# Minibinder mutations against a Pseudomonas DUF465 protein

The target is a DUF465 domain-containing protein from Pseudomonas.

Target sequence: MHIEYYSQPSEFDRQRSDSLKLRKANPRFARLADQFDDVDKRILRVESGVEKLDDTQLSALKMQRVGLQKDLSSQLRKAAGECCNCGKACSA

Starting binder: SKIDKIFAKLEKILKGNPKEKRILRRKMRLYLRLVRNNPNSLSFLYGMEEALRELAKSKDFSKAARKKIRKIIKELEKEIKKAEKEEAKEEKKQ

Predicted starting complex, target first:
């Protein structure tokens, strides 16, 4: 489980680690992350053919997913600034 | 509500363009109902903004309609800033 021997951790791996930490620390983030996972999983079921939805229903799910993603990303950026404690350059 | 006014403006800019109105309603109807019922939900407001930005790029709409949609996006951005300030106030209370 030692990630150092990747030598080059991807941005995805860092963001996932930050998400897990923030999930434990912030109830609003955890709730929104659970909602994102539920919506994303449902979209996958529809796009793979396991579930049938009309275009309007699928569009609403996709818009909901985008909104959740932006909210979660905004919270991750704020936490990264506060977690680094490296000043206002990380805040936002 | 302010969200109802924004949606009414969207329908107004497509008055006399029934094909464009059908496209708008097909893409957004259920989502806009969710936003109207939850006007202070930050994630729903973000989703509405992205949906409108997608429409503003879509060739399904005339150049004039896309320009008007971009103006409506600016109104929505003001509402998003209000919602962000309200969320920050709630975090400080915790």

Every structure and binding outcome here is a computational prediction, not a measurement.

## The edges of binder helices 2 and 4

With the starting binder as the template, p.Met28Leu is expected to reduce affinity sharply. Met28, in helix 2, only grazes target Met63, and leucine makes no lasting contact. Binder Arg26 loses its backbone hydrogen bond to target Thr56, while binder Lys27 settles against target Thr56 and Ser59. Branched leucine may seat the helix differently from flexible methionine.

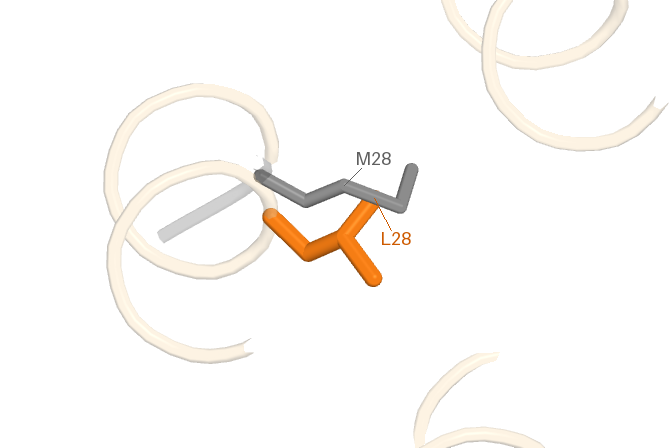
Close-up of p.Met28Leu, with the old side chain gray and the new one orange; target residues, blue in these views, are too distant to appear. Only one of the repeated predictions is pictured each time, with dashes for its possible hydrogen bonds; the description keeps to bonds found in a majority of the models.

The mutation p.Glu91Asp is expected to hurt. Glu91, in helix 4, brushes target Asn26, which the shorter aspartate no longer reliably reaches. So faint a contact explains little, though aspartate's lower helix propensity may contribute.

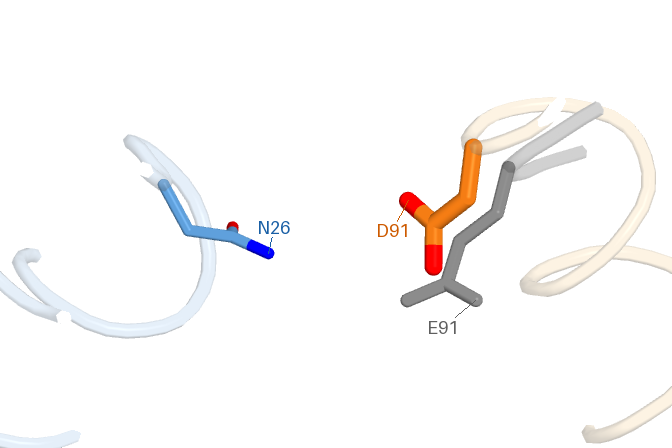
p.Glu91Asp beside target Asn26.

## The face opposite target Ala60 to Asp71

For p.Lys27Asp+p.Tyr46Lys+p.Glu87Arg, a large drop in affinity is expected. In the template, Lys27 forms a backbone hydrogen bond with target Ser59, Tyr46 of helix 3 lies across target Gly67, Lys70 and Asp71, and Glu87 forms a salt bridge with target Arg28. The mutant cannot be placed reliably on the target, and the three effects cannot be separated.

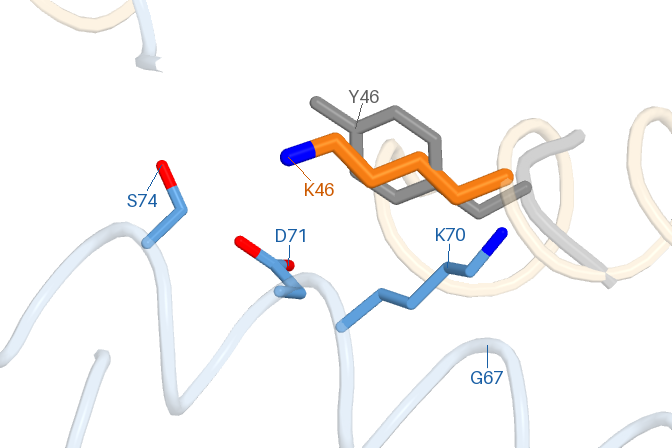
p.Tyr46Lys with target Gly67, Lys70, Asp71 and Ser74.

On its own, p.Tyr46His is expected to hurt badly. The binding arrangement becomes uncertain. Target Gly67 has no side chain and leaves a flat patch that tyrosine can cover, so histidine is probably too small and polar to substitute.

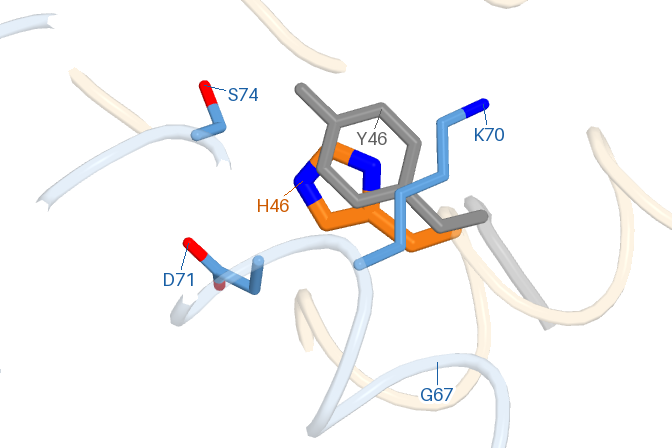
p.Tyr46His with target Gly67, Lys70, Asp71 and Ser74.

The helix 3 mutation p.Ala51Phe is expected to reduce affinity greatly. Both side chains rest against target Met63, so the ring finds no new partner. Binder Arg26 trades its backbone hydrogen bond to target Thr56 for simple packing, and binder Lys27 leans on target Ser59. The added bulk may displace helix 2.

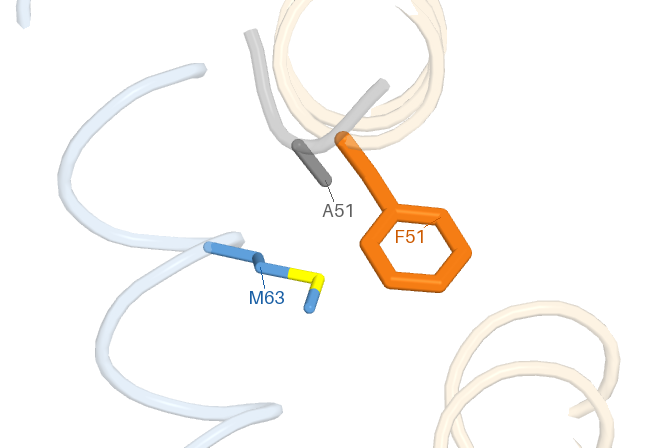
p.Ala51Phe against target Met63.

With p.Tyr31Glu, affinity is expected to fall steeply. Tyr31, in helix 2, covers target Ala60, Met63 and Gln64, whereas the mutant has no dependable docked position. Replacing a ring with a charge probably suits this largely nonpolar patch poorly.

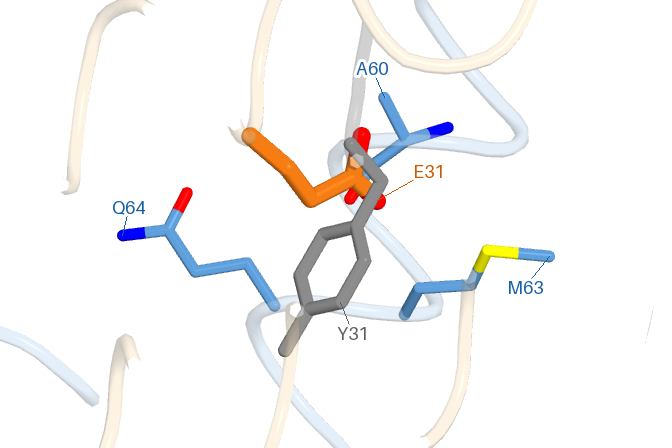
p.Tyr31Glu with target Ala60, Met63 and Gln64.

The combination p.Arg26Asp+p.Glu50Met+p.Glu87Lys is expected to hurt severely. The template has a backbone hydrogen bond from Arg26 to target Thr56, Glu50 touching target Val66 and pairing with target Lys70, and Glu87 pairing with target Arg28. Both acidic partners disappear and the modelled complex becomes unreliable, with no single mutation identifiable as the cause.

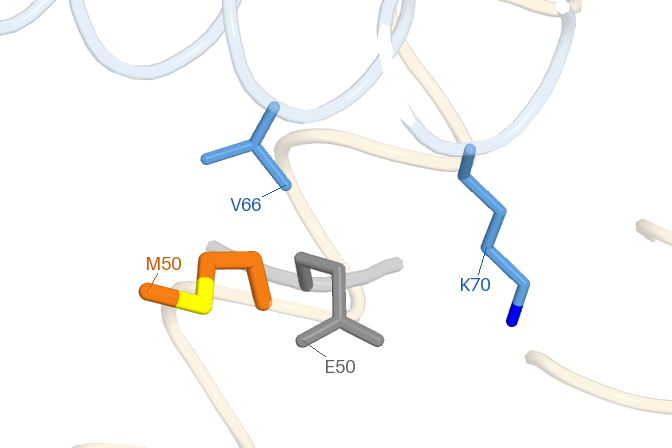
p.Glu50Met with target Val66 and Lys70.

Mutant p.Phe44Tyr+p.Tyr46Lys is expected to reduce affinity substantially. Phe44, in helix 3, only skims target Gln64, while Tyr46 covers target Gly67, Lys70 and Asp71. No convincing complex emerges. Given the histidine result, losing Tyr46 is a plausible cause, though the added hydroxyl at 44 could also matter.

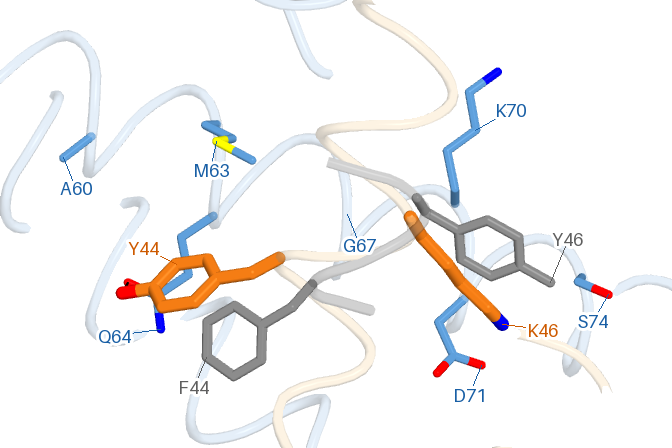
p.Phe44Tyr+p.Tyr46Lys with target residues including Gln64, Gly67, Lys70 and Asp71.

## Helix 4 and the charges around target Arg28

The pair p.Glu87Arg+p.Lys93Gln is expected to enhance affinity and becomes the template. Arg87 still lies against target Arg28, now with like charges close together, but forms a salt bridge with target Asp71. That bridge may outweigh the repulsion. Neither residue at 93 holds a target contact. Binder Arg26 gains a salt bridge to target Asp54 and, along with binder Lys27, nestles against target Thr56, losing its backbone hydrogen bond there. Position 87 is the likelier contributor, but it is not isolated.

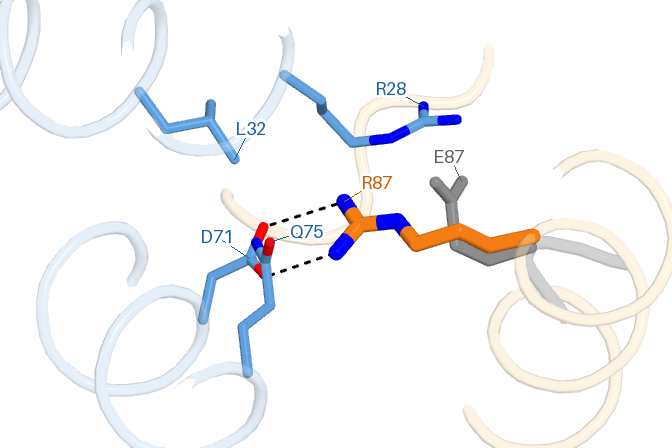
p.Glu87Arg with target Arg28, Leu32, Asp71 and Gln75.

From this template, p.Met48Glu+p.Arg87Lys is expected to hurt considerably. Met48, in helix 3, has no persistent target contact, while Arg87 spans target Arg28 and Asp71. The mutant's placement is uncertain. Lysine may bridge less well than arginine, or a charge at 48 may disturb the binder's own fold.

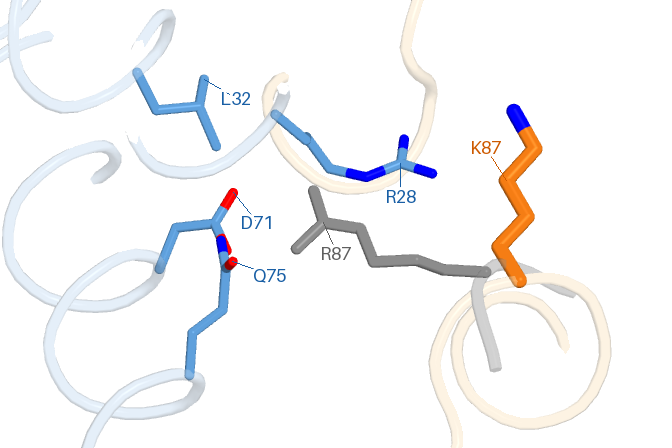
p.Arg87Lys with target Arg28, Leu32, Asp71 and Gln75.

Together, p.Arg25Phe+p.Tyr31Phe+p.Ala88Glu are expected to help, and all three are carried forward. Position 25 stays off the target. Phe31 keeps tyrosine's contacts with target Ala60 and Met63 and restores one with Gln64, suggesting that the ring matters more than the hydroxyl. Glu88 forms a salt bridge with target Lys78, where alanine had no partner. Binder Lys27 makes a backbone hydrogen bond to target Ser59, while the recent contacts with target Asp54 and Thr56 lapse. The credit cannot be divided.

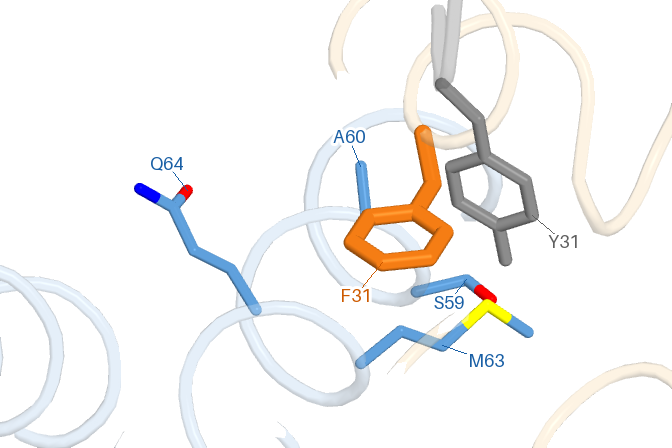
p.Tyr31Phe with target Ser59, Ala60, Met63 and Gln64.

## Helix 3 and its neighbours along target Met63 to Lys70

Next, p.Glu50Tyr is expected to enhance affinity, giving a new template. Glutamate touches target Val66 and pairs with target Lys70, whereas tyrosine lies over both Met63 and Val66 of the target. Binder Glu49 takes over the salt bridge to Lys70. Broader coverage of this hydrophobic patch probably explains the gain.

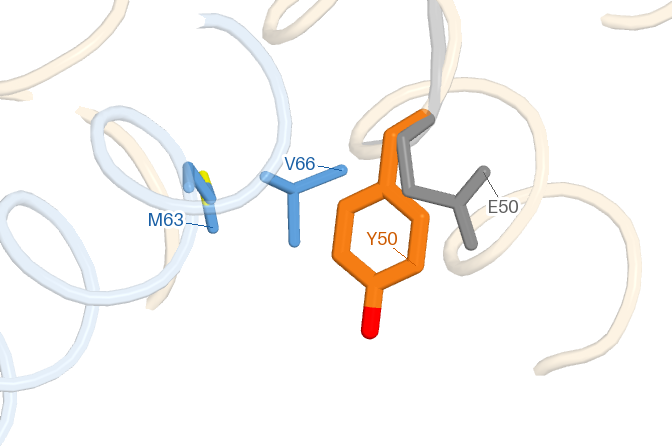
p.Glu50Tyr against target Met63 and Val66.

The charge reversal p.Glu49Arg is expected to leave affinity about the same, so Glu49 stays. The salt bridge with target Lys70 gives way to two neighbouring positive charges. This pairing apparently contributes little, perhaps because water screens it.

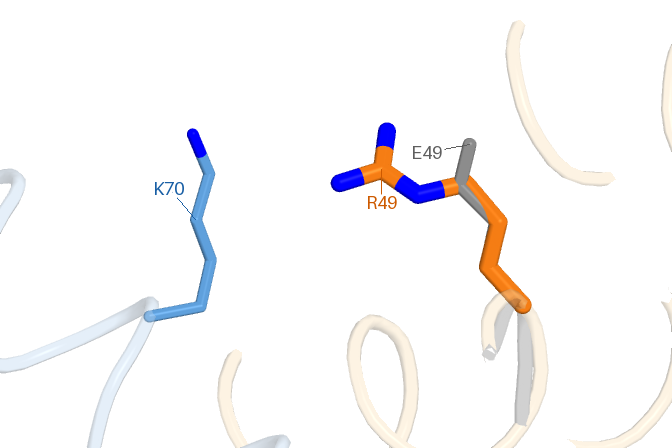
p.Glu49Arg near target Lys70.

For p.Asp60Lys, no appreciable change in affinity is expected, and the template stands. Neither side chain at this binder loop position engages the target, which fits the indifference to charge.

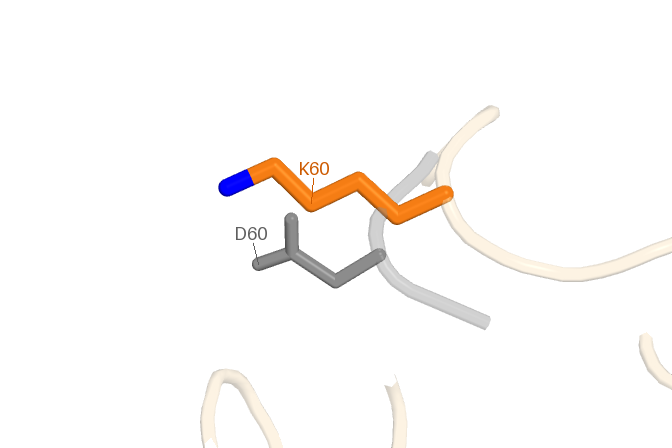
p.Asp60Lys, with no target residue near enough to draw.

Mutant p.Ile23Lys+p.Tyr46Lys is expected to hurt markedly. Position 23, in helix 2, has no stable target contact either way. Lys46 still touches target Lys70 and Asp71 but leaves Gly67 uncovered. The binder's Glu49 bridge disappears, and new contacts from binder Lys27 to target Thr56 and binder Tyr50 to target Lys70 apparently do not compensate.

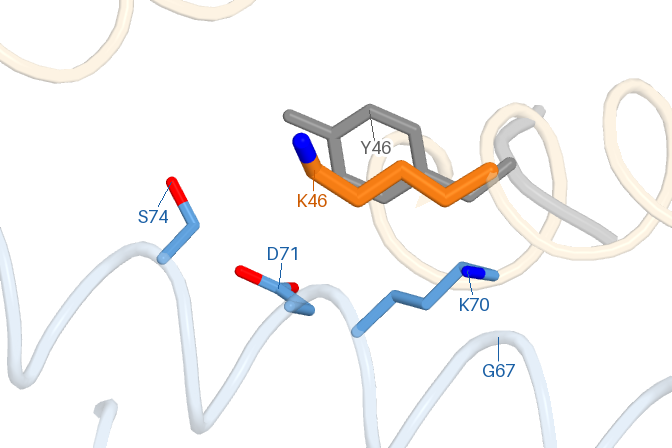
p.Tyr46Lys with target Gly67, Lys70, Asp71 and Ser74.

A large reduction in affinity is expected from p.Tyr46Lys+p.Phe61Tyr. Loop position 61 stays clear of the target before and after. Lys46 again keeps target Lys70 and Asp71 but misses Gly67, and the Glu49 bridge is lost. The repeated pattern suggests that a slender chain cannot replace the ring.

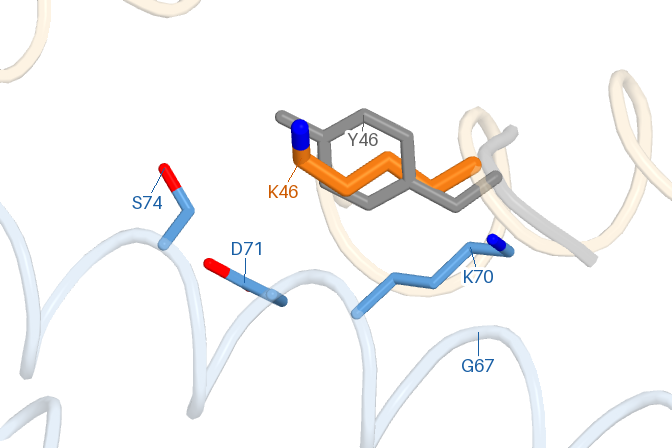
p.Tyr46Lys beside target Gly67, Lys70, Asp71 and Ser74.

The triple mutant p.Lys27Asp+p.Phe44Tyr+p.Tyr46Lys is expected to hurt greatly. Lys27 only brushes target Ser59 and Met63, whereas Asp27 rests on Ser59 and hydrogen-bonds to it. Tyr44 meets target Gln64 as phenylalanine does. Binder Ile23, Arg26 and Tyr50 pick up target His2, Thr56 and Lys70, respectively. However, Lys46 again gives up target Gly67, the likeliest liability, and the Glu49 bridge breaks.

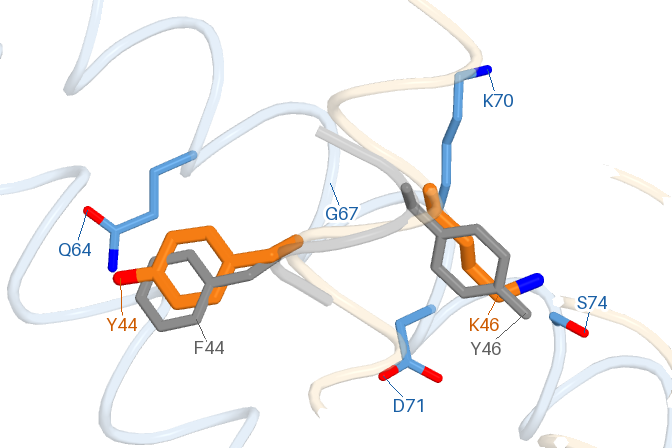
p.Phe44Tyr+p.Tyr46Lys with target Gln64, Gly67, Lys70, Asp71 and Ser74.

With p.Gly47Asn, affinity is expected to drop sharply. Gly47, in helix 3, lightly touches target Met63 and Gly67, and the mutant has no trustworthy bound arrangement. The helices probably approach too closely here to admit asparagine.

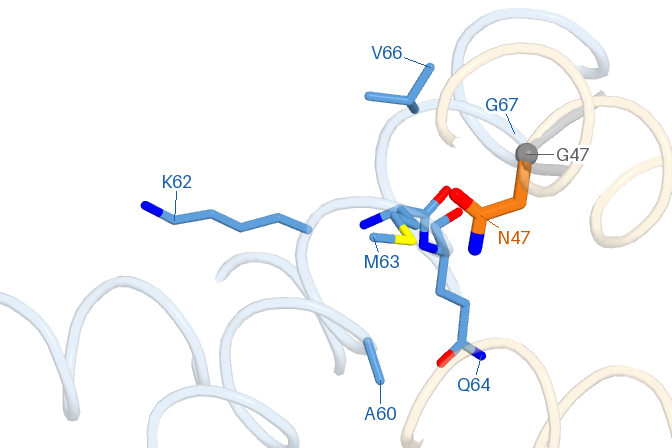
p.Gly47Asn with target residues including Met63, Gln64, Val66 and Gly67.

## The whole interface

The best design carries p.Arg25Phe+p.Tyr31Phe+p.Glu50Tyr+p.Glu87Arg+p.Ala88Glu+p.Lys93Gln. It is expected to have much higher affinity than the starting binder, and its interface is modelled with confidence.

Final binder: SKIDKIFAKLEKILKGNPKEKRILFRKMRLFLRLVRNNPNSLSFLYGMEYALRELAKSKDFSKAARKKIRKIIKELEKEIKKAEKEREKEEKQQ

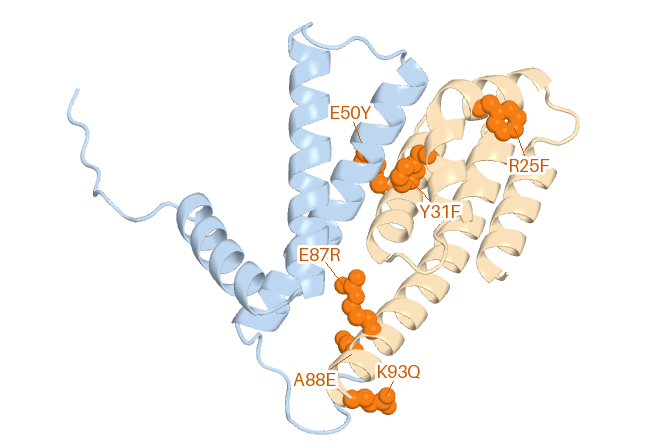
The final complex, with the target pale blue, the binder pale orange and side chains that differ from the start as orange spheres.

The predictions favor broad, largely nonpolar coverage of the target helix from Thr56 to Asp71. Binder Phe31 lies over target Ala60, Met63 and Gln64, Tyr46 over target Gly67, Lys70 and Asp71, and Tyr50 over target Met63 and Val66. Around these rings, binder Arg26, Met28, Leu30, Ser43 and Phe44 add contacts. Between them, the predictions favor keeping binder Gly47 and Ala51 small.

On helix 4, the favored design uses long charged side chains. Binder Arg87 reaches target Asp71, Glu90 and Glu91 pair with target Arg28, and Glu91 also pairs with target Lys78. The Glu88 bridge does not persist in the final model. Reversing the charge at binder position 49 or 60 matters little.

The predictions argue against replacing Tyr46 with histidine or lysine, putting an acid at 31, adding bulk at 47 or 51, exchanging Met28 for leucine, or shortening Glu91.